The target was a phage tail fiber protein from Maridesulfovibrio.

Target sequence: MDTCKSVYLKDKLAAHVLKGVVYQPPEKVWLALFCSGILETDSEAVKLQKNGAIMAALRIGDLVAAKELPLSSNYERQQILFGSNPVNGKLLNSEEVRFPQFTSDAGLVSHFAVMDSFTEGSVLYFGQLELSRLVYMGDTFHVRLETLSIEDG

Starting minibinder sequence: GRVRARLRSAKIINEKHDIEYGDDVEAELSLAQMKRYHEFKRRLAEAGLLTRENAAEYAEQFLAAERARQ

Modelled complex:
Amino acid sequence: MDTCKSVYLKDKLAAHVLKGVVYQPPEKVWLALFCSGILETDSEAVKLQKNGAIMAALRIGDLVAAKELPLSSNYERQQILFGSNPVNGKLLNSEEVRFPQFTSDAGLVSHFAVMDSFTEGSVLYFGQLELSRLVYMGDTFHVRLETLSIEDG
Amino acid sequence: GRVRARLRSAKIINEKHDIEYGDDVEAELSLAQMKRYHEFKRRLAEAGLLTRENAAEYAEQFLAAERARQ
């Protein structure tokens, strides 16, 4: 979790703050989920490689390489609400983030991103789940209140 | 400045059976054990045996069985 701000966001913020280039912030931000593809038969070296590859893909906003969950499973990004102002650069989700019920197995959900759009768009922030979750058909995925945090600093 | 993005806690709910996965037990499990745990809970729920009140007892039963596998 050493680097969790995308190249896109880094460049936009630097240009905005230091060169006065206009950056129009998104009206809403969205939580996206990604499946590591780690198998129980993978060696520890392969598991590390798979986690690293997803992190590298998220950093540059390559959502296919990052393995975003497929829309065919009834997966959709969900809005994150950050209701309070930042405190020392930290924000927490002010409401639960609840995903629609999956219509097919989603696999081992291991990574997330904060996106600037409901579909397509750019990665702003990203990271690993502290505990990856197996998600099967018929399940819903919930992010508890104040358990998703973004801290700059 | 260094940015940290954390997702500390998520829960998984099977709405058909009103079962919650992703309790503290899963944090200690390998992927293989996690798959067996989900299957164990699913079987109990399909049999009408799993409730919110007895979930911790069944979790301990699962963990005991996993220790015996070693």
């Amino acid at each position: 979790m050493d680097t969790c701000k995308s190249v896109y966001l880094k460049d936009k913020l630097a240009a905005h703050v230091l060169k006065g280039v206009v950056y129009q912030p998104p009206e809403k931000v969205w939580l996206a989920l990604f499946c590591s593809g780690i198998l129980e038969t993978d060696s520890e070296a392969v598991k590390l490689q798979k986690n690293g590859a997803i992190m590298a893909a998220l950093r540059i906003g390559d959502l296919v390489a990052a393995k975003e969950l497929p829309l065919s499973s009834n997966y959709e990004r969900q809005q994150i609400l950050f209701g309070s102002n930042p405190v020392n650069g930290k924000l927490l989700n002010s409401e639960e983030v609840r995903f629609p019920q999956f219509t097919s197995d989603a696999g081992l959900v291991s990574h997330f991103a904060v996106m600037d759009s409901f579909t397509e768009g750019s990665v702003l922030y990203f990271g690993q789940l502290e505990l990856s979750r197996l998600v099967y058909m018929g399940d819903t995925f919930h992010v508890r209140l104040e358990t998703l945090s973004i801290e700059d600093g | 400045g260094r940015v940290r993005a954390r997702l500390r806690s998520a829960k998984i709910i099977n709405e058909k059976h009103d079962i919650e996965y992703g309790d503290d037990v899963e944090a200690e499990l390998s992927l293989a054990q996690m798959k067996r745990y989900h299957e164990f809970k699913r079987r109990l729920a399909e049999a009408g045996l799993l409730t919110r009140e007895n979930a911790a007892e069944y979790a301990e039963q699962f963990l005991a069985a996993e220790r015996a596998r070693q």

All structures and effects on binding described here were computed rather than measured.

## Design 1: Glu15→Thr

The binder edit Glu15→Thr was predicted to be deleterious. In the parent, the best design so far, this loop glutamate lay against target Thr140 and hydrogen-bonded to it. The shorter threonine may have lacked the necessary reach, but the variant could not be placed reliably on the target. The starting design remained the parent.

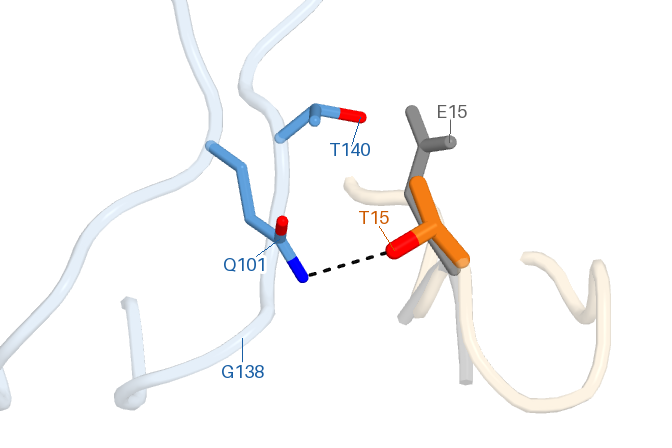
Glu15→Thr is shown with the old side chain in gray, the new one in orange, and target Gln101, Gly138 and Thr140 in blue. Only one of the repeated predictions is pictured each time, with dashes for its possible hydrogen bonds; the text goes by what most predictions agree on, which may be fewer bonds.

## Design 2: Glu20→Arg

Glu20→Arg, in the binder's third strand, was predicted to be very harmful and was discarded. The glutamate had formed a salt bridge with target Arg144. No dependable complex emerged, plausibly because reversing the charge turned attraction into repulsion.

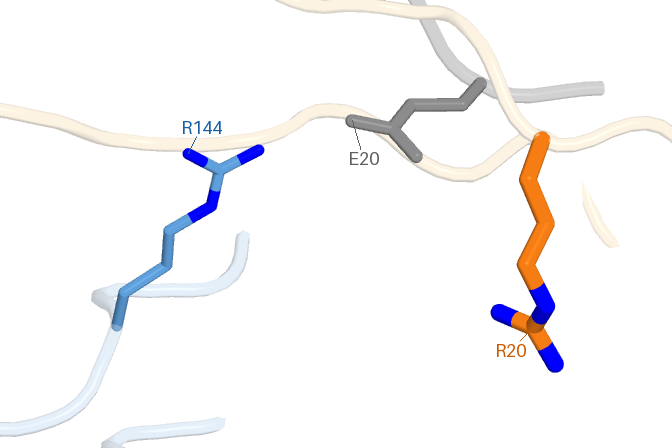
Glu20→Arg is shown with target Arg144.

## Design 3: Val3→Phe

The prediction for Val3→Phe was neutral, and the parent was kept. Valine, in the binder's first strand, had nestled among target Cys4, Lys5, Tyr125 and Asp152. Phenylalanine only grazed target Glu151, and binder Lys35 lost contact with target Leu134. The contacts did not explain why these losses were tolerated.

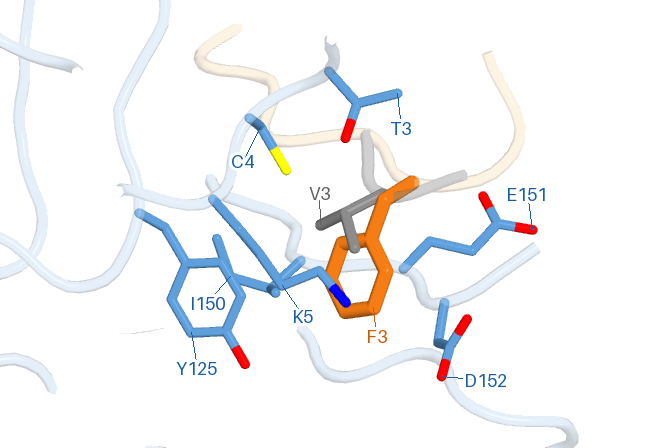
Val3→Phe appears among target residues including Cys4, Lys5, Tyr125, Glu151 and Asp152.

## Design 4: Tyr21→Trp

Tyr21→Trp was predicted to be harmless but was not adopted. The third-strand tyrosine had only brushed target Asp139, whereas tryptophan made a backbone hydrogen bond to target Arg133. Binder Ala27 lost its contact with target Leu131, perhaps offsetting that gain.

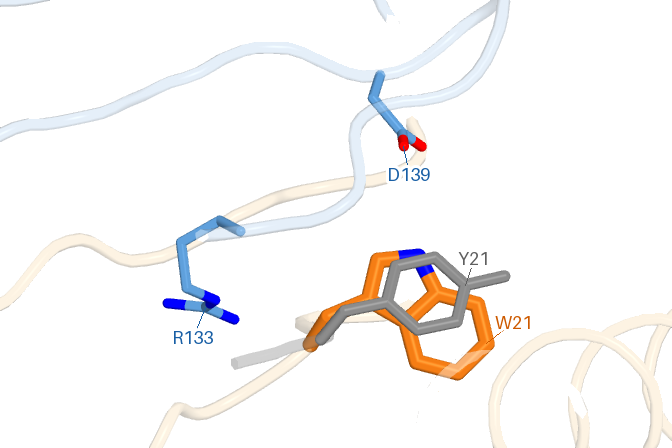
Tyr21→Trp is drawn with target Arg133 and Asp139.

## Design 5: Lys11→Ile

In the binder's second strand, Lys11→Ile was predicted to be neutral and was set aside. Isoleucine kept the backbone pairing with target His142 and the contact with target Arg144, but no longer rested against the histidine. Hydrogen bonds from binder Ala10 to target Arg144 and from binder Glu15 to target Thr140 also disappeared. The backbone seemed to matter more here than the lysine's charge.

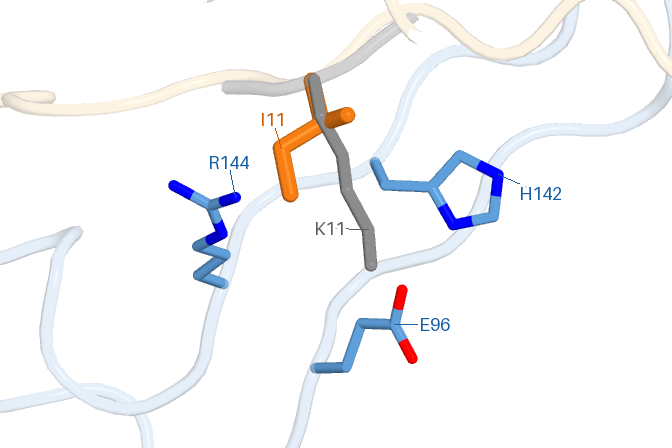
Lys11→Ile is shown with target Glu96, His142 and Arg144.

## Design 6: Ile13→Val

Ile13→Val was harmless in the prediction and left the parent in place. Valine preserved the second strand's backbone pairing with target Thr140 and its packing against target His142. Target Thr140 lost a further hydrogen bond from this position, along with its contacts to binder Glu15. A smaller β-branched, hydrophobic residue apparently sufficed.

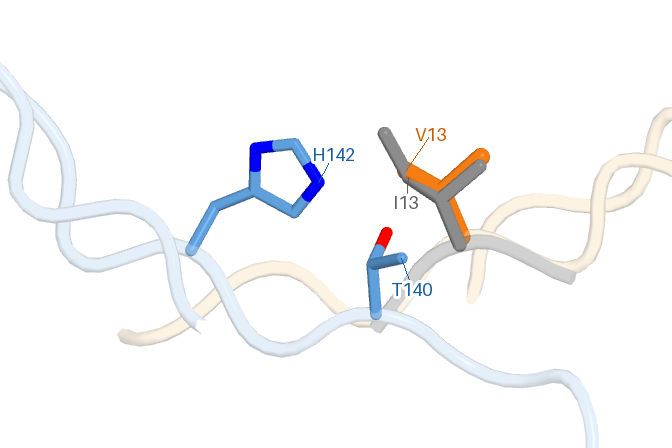
Ile13→Val appears with target Thr140 and His142.

## Design 7: Leu31→Met

Leu31→Met was predicted to be strongly deleterious and was rejected. From the binder's second helix, leucine had fitted against target Leu39, Glu40, Leu108 and Leu134. The variant's placement was uncertain. Because methionine is also hydrophobic, the result suggested that this largely nonpolar patch needed leucine's branched shape.

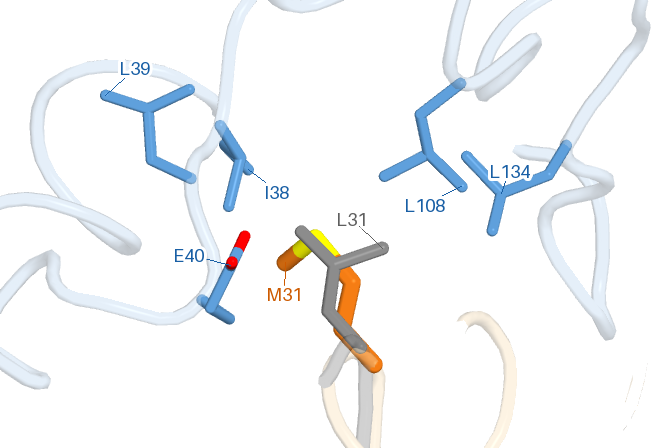
Leu31→Met is shown among target Ile38, Leu39, Glu40, Leu108 and Leu134.

## Design 8: Leu31→Val

A harmful effect was predicted for Leu31→Val, so leucine stayed. No reliable complex was obtained. Valine is branched but shorter and less suited to a helix, so it may have underfilled the same target patch or unsettled the binder.

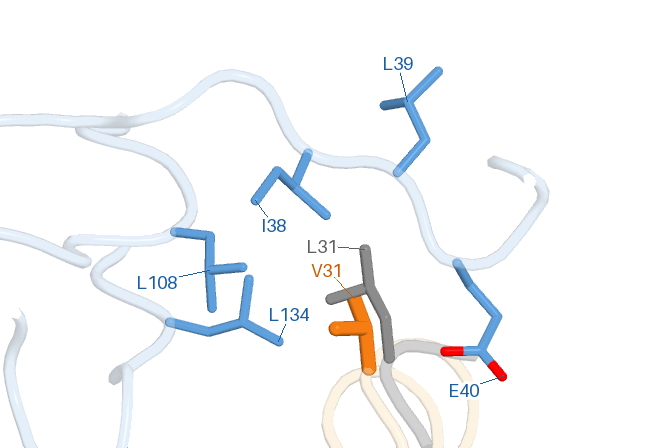
Leu31→Val is drawn with target Ile38, Leu39, Glu40, Leu108 and Leu134.

## Design 9: Ile13→Asp

Ile13→Asp was predicted to be severely deleterious and was dropped. The parent's contacts with target Thr140 and His142 could not be assessed in the poorly defined complex. Unlike the tolerated valine, aspartate is charged and a poor strand former, which probably undermined both packing and backbone pairing.

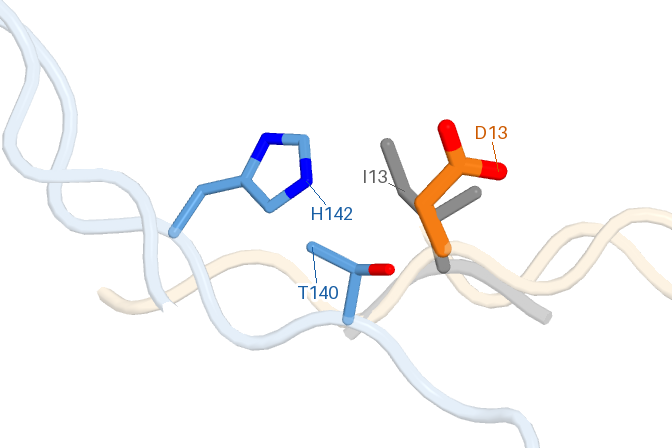
Ile13→Asp is shown with target Thr140 and His142.

## Design 10: Ala27→Gly

Ala27→Gly, in the binder's first helix, was predicted to be harmful and was not kept. Alanine had touched target Leu131. The variant had no clear binding arrangement, but removing the methyl group may have both cost that contact and loosened the helix.

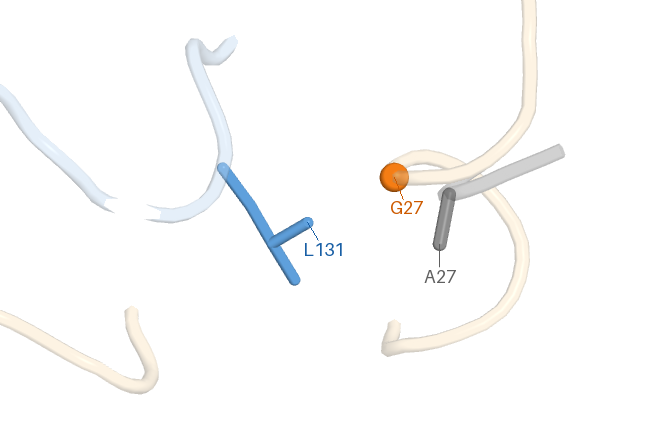
Ala27→Gly appears with target Leu131.

## Design 11: Ala10→Gly

The prediction for Ala10→Gly was deleterious, and alanine was retained. This loop residue had leaned on target Phe141 while its backbone hydrogen-bonded to target Arg133 and Arg144. Glycine gave no trustworthy complex, possibly because it offered less packing surface and made the loop more flexible.

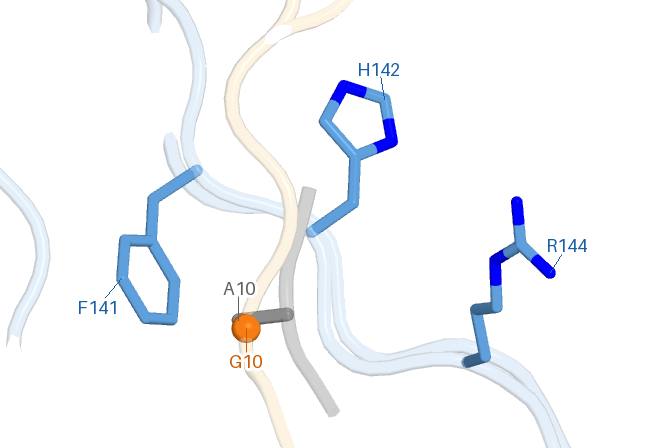
Ala10→Gly is drawn with target Phe141, His142 and Arg144.

## Design 12: Asn14→His

Asn14→His was predicted to be neutral and was not carried forward. Histidine maintained the second-strand asparagine's hydrogen bond to target Asp139 and added contact with target Gly138, while binder Ala27 parted from target Leu131. Either polar side chain seemed able to serve here.

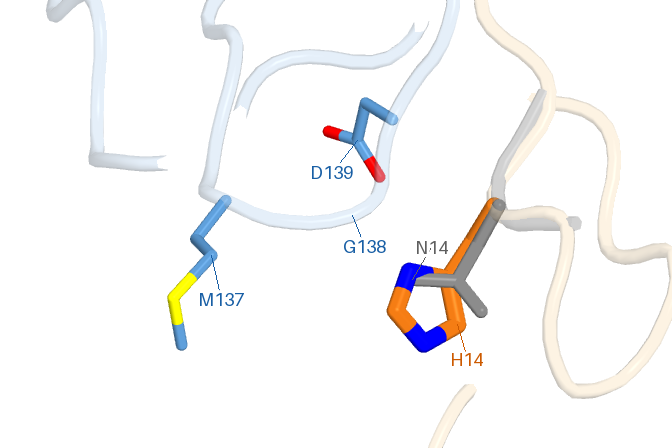
Asn14→His is shown with target Met137, Gly138 and Asp139.

## Design 13: Leu7→Gln

Leu7→Gln was predicted to be harmful, leaving the parent unchanged. The first-strand leucine had occupied a hydrophobic cluster of target Phe112, Leu129, Val143 and Leu148, with its backbone paired to target Glu130. The variant could not be positioned with certainty, but burying a polar amide there would probably be costly.

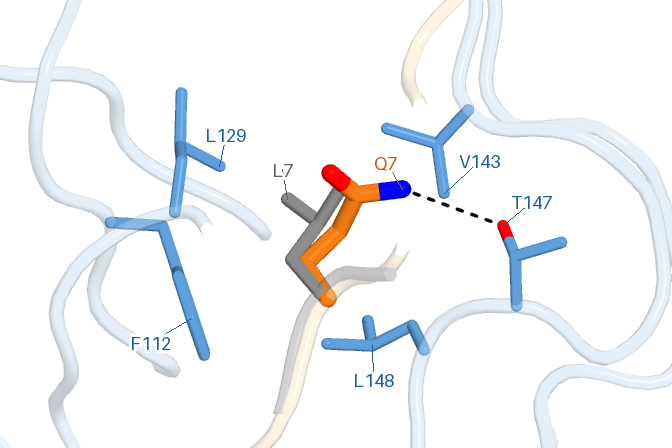
Leu7→Gln appears among target Phe112, Leu129, Val143, Thr147 and Leu148.

## Design 14: Glu20→Trp

A deleterious effect was predicted for Glu20→Trp, which was discarded. Tryptophan could not replace the salt bridge to target Arg144, and no well-defined complex resulted. The penalty was milder than with arginine, consistent with an uncharged residue being less disruptive than a positive one.

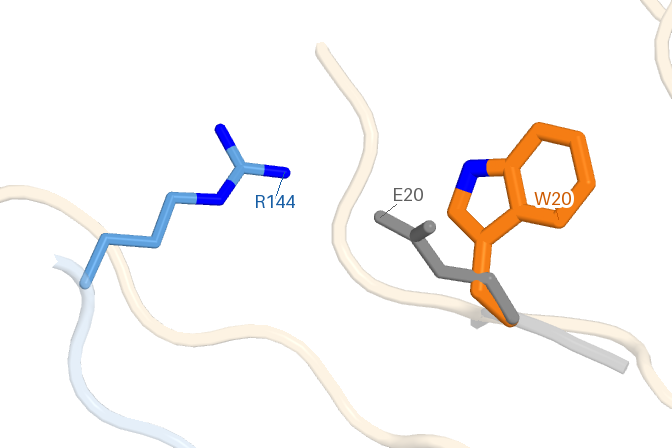
Glu20→Trp is drawn with target Arg144.

## Design 15: Ala27→Leu

Ala27→Leu was predicted to be very harmful and was rejected. Leucine may have crowded the space where alanine met target Leu131, although the variant's placement was too uncertain to confirm this. Together with the glycine result, it suggested that a methyl group was about the size this site accommodated.

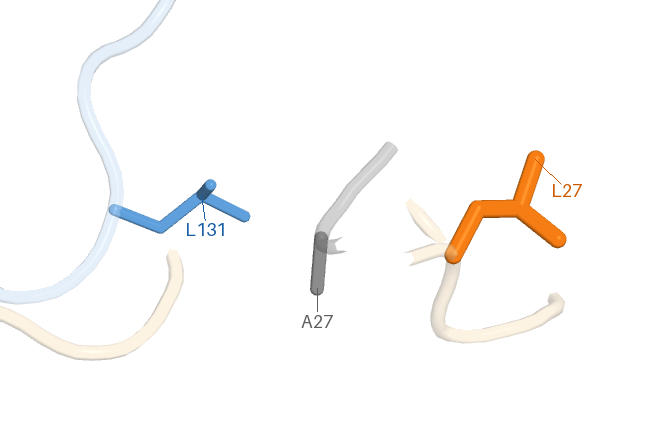
The Ala27→Leu variant is superimposed on the parent's pose, with target Leu131 shown.

## Design 16: Ser9→Asp

Ser9→Asp was neutral in the prediction and was not adopted. The loop serine had hydrogen-bonded to target Arg144. Aspartate formed salt bridges with target Arg133 and Arg144 and kept serine's packing and backbone hydrogen bond with target Thr147. However, target Arg144 lost its bond to the backbone of binder Ala10 and now lay near the like charge of binder Lys11, perhaps cancelling the gain.

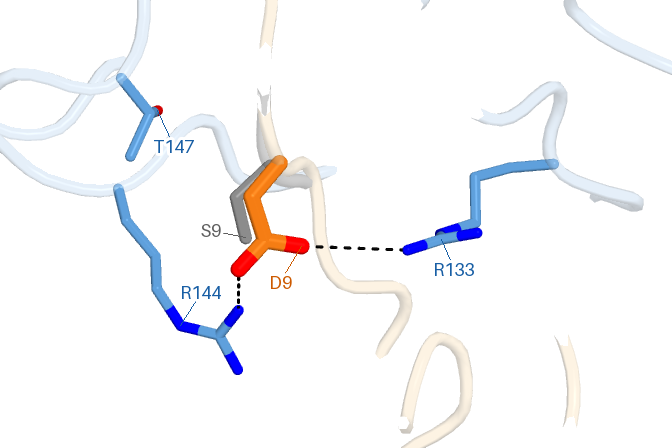
Ser9→Asp is shown with target Arg133, Arg144 and Thr147.

## Design 17: Ser9→Pro

Ser9→Pro was predicted to be strongly beneficial, and this design became the parent. Proline gave up serine's contacts with target Thr147, settled against target Leu131 and hydrogen-bonded to target Arg144 through its backbone. Binder Asp23 gained a backbone hydrogen bond to target Arg133.

There were losses too. Binder Arg8 no longer lay against target Glu130, and target Arg144 lost both its hydrogen bond to binder Ala10 and its salt bridge to binder Glu20. Proline's ring restricts the backbone, so it may have held the loop in a favorable shape while adding nonpolar contact, outweighing these losses.

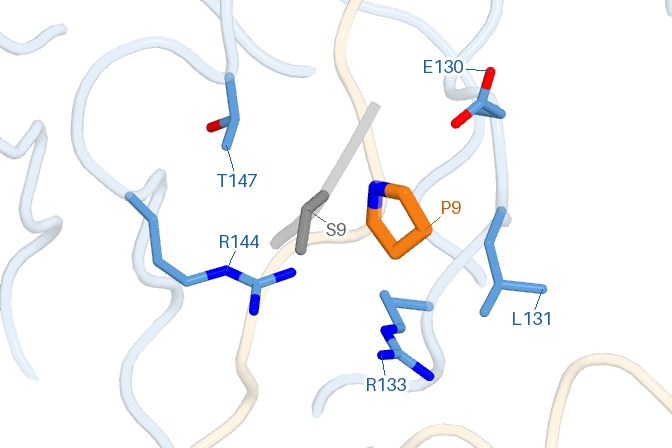
Ser9→Pro appears with target Glu130, Leu131, Arg133, Arg144 and Thr147.

## Design 18: Glu15→Tyr

Made in the Pro9 parent, Glu15→Tyr was predicted to be highly deleterious and was dropped. Glutamate had contacted target Gln101 and Thr140, hydrogen-bonding to the latter and pairing its backbone with target Gly138. Tyrosine kept only the packing against target Thr140 and added a hydrogen bond to target His142. Binder Asp23 also lost its bond to target Arg133. The bulky ring probably fitted this polar network poorly.

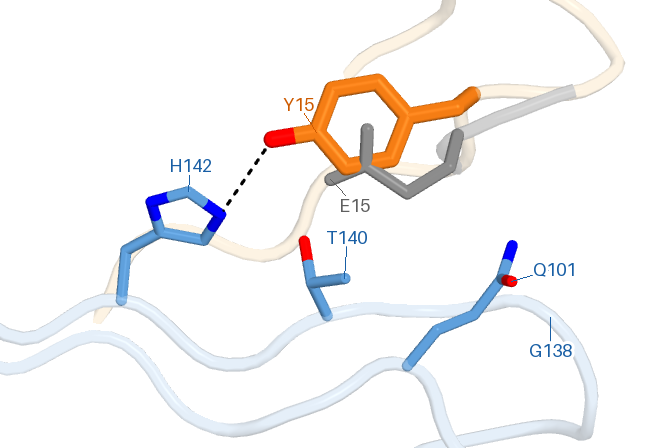
Glu15→Tyr is drawn with target Gln101, Gly138, Thr140 and His142.

## Design 19: His38→Tyr

His38→Tyr was predicted to be helpful and was kept alongside Pro9. In the binder's second helix, histidine had rested against target Leu134 and Tyr136. Tyrosine retained the latter contact and reached target Asp139, touching it and forming a hydrogen bond. Elsewhere, binder Asp24 gained salt bridges to target Arg133 and Arg144, while binder Gly22 lost a backbone hydrogen bond to target Arg133. The benefit may have come from tyrosine's longer, hydroxyl-tipped side chain, the new charge pairs, or both.

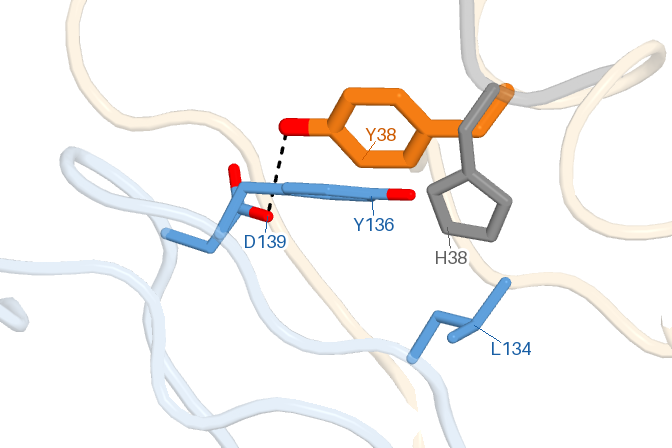
His38→Tyr is shown with target Leu134, Tyr136 and Asp139.

## What the predictions favored

The best design combined Ser9→Pro/His38→Tyr, edits that together were predicted to be strongly beneficial relative to the start.

Final sequence: GRVRARLRPAKIINEKHDIEYGDDVEAELSLAQMKRYYEFKRRLAEAGLLTRENAAEYAEQFLAAERARQ

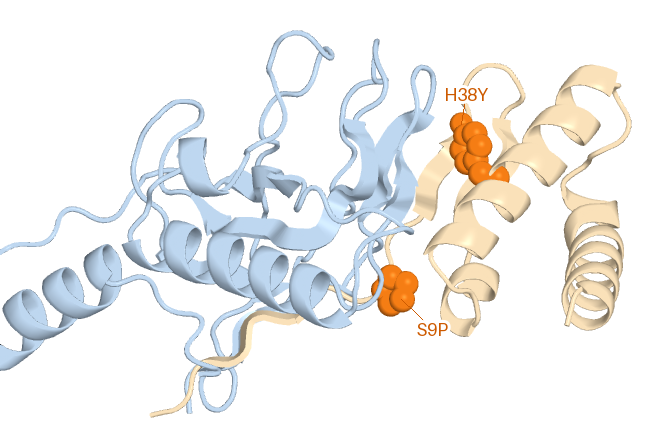
The whole final complex is shown with the target in pale blue, the binder in pale orange, and the side chains of binder Pro9 and Tyr38 as orange spheres.

The predictions favored a binder whose first two strands paired with the target's backbone, supported by closely fitted hydrophobic side chains. On the binder, these were Leu7 in the cluster around target Phe112, isoleucine or valine at position 13 against target His142, and the helical Leu31 among the target's leucines. Alanine suited binder positions 10 and 27, proline suited the loop at 9, and tyrosine at 38 reached target Asp139. Glutamate was preferred at binder positions 15 and 20, although the salt bridge from position 20 was absent in the final model, where binder Asp24 and Glu26 supplied acidic partners for the target's arginines.

The edits tried at binder positions 3, 11, 14 and 21 were tolerated without predicted gain. The predictions argued against polar replacements at 7 and 13, a differently shaped hydrophobic residue at 31, glycine at 10 or 27, threonine or tyrosine at 15, added bulk at 27, and a bulky or especially a positive residue at 20.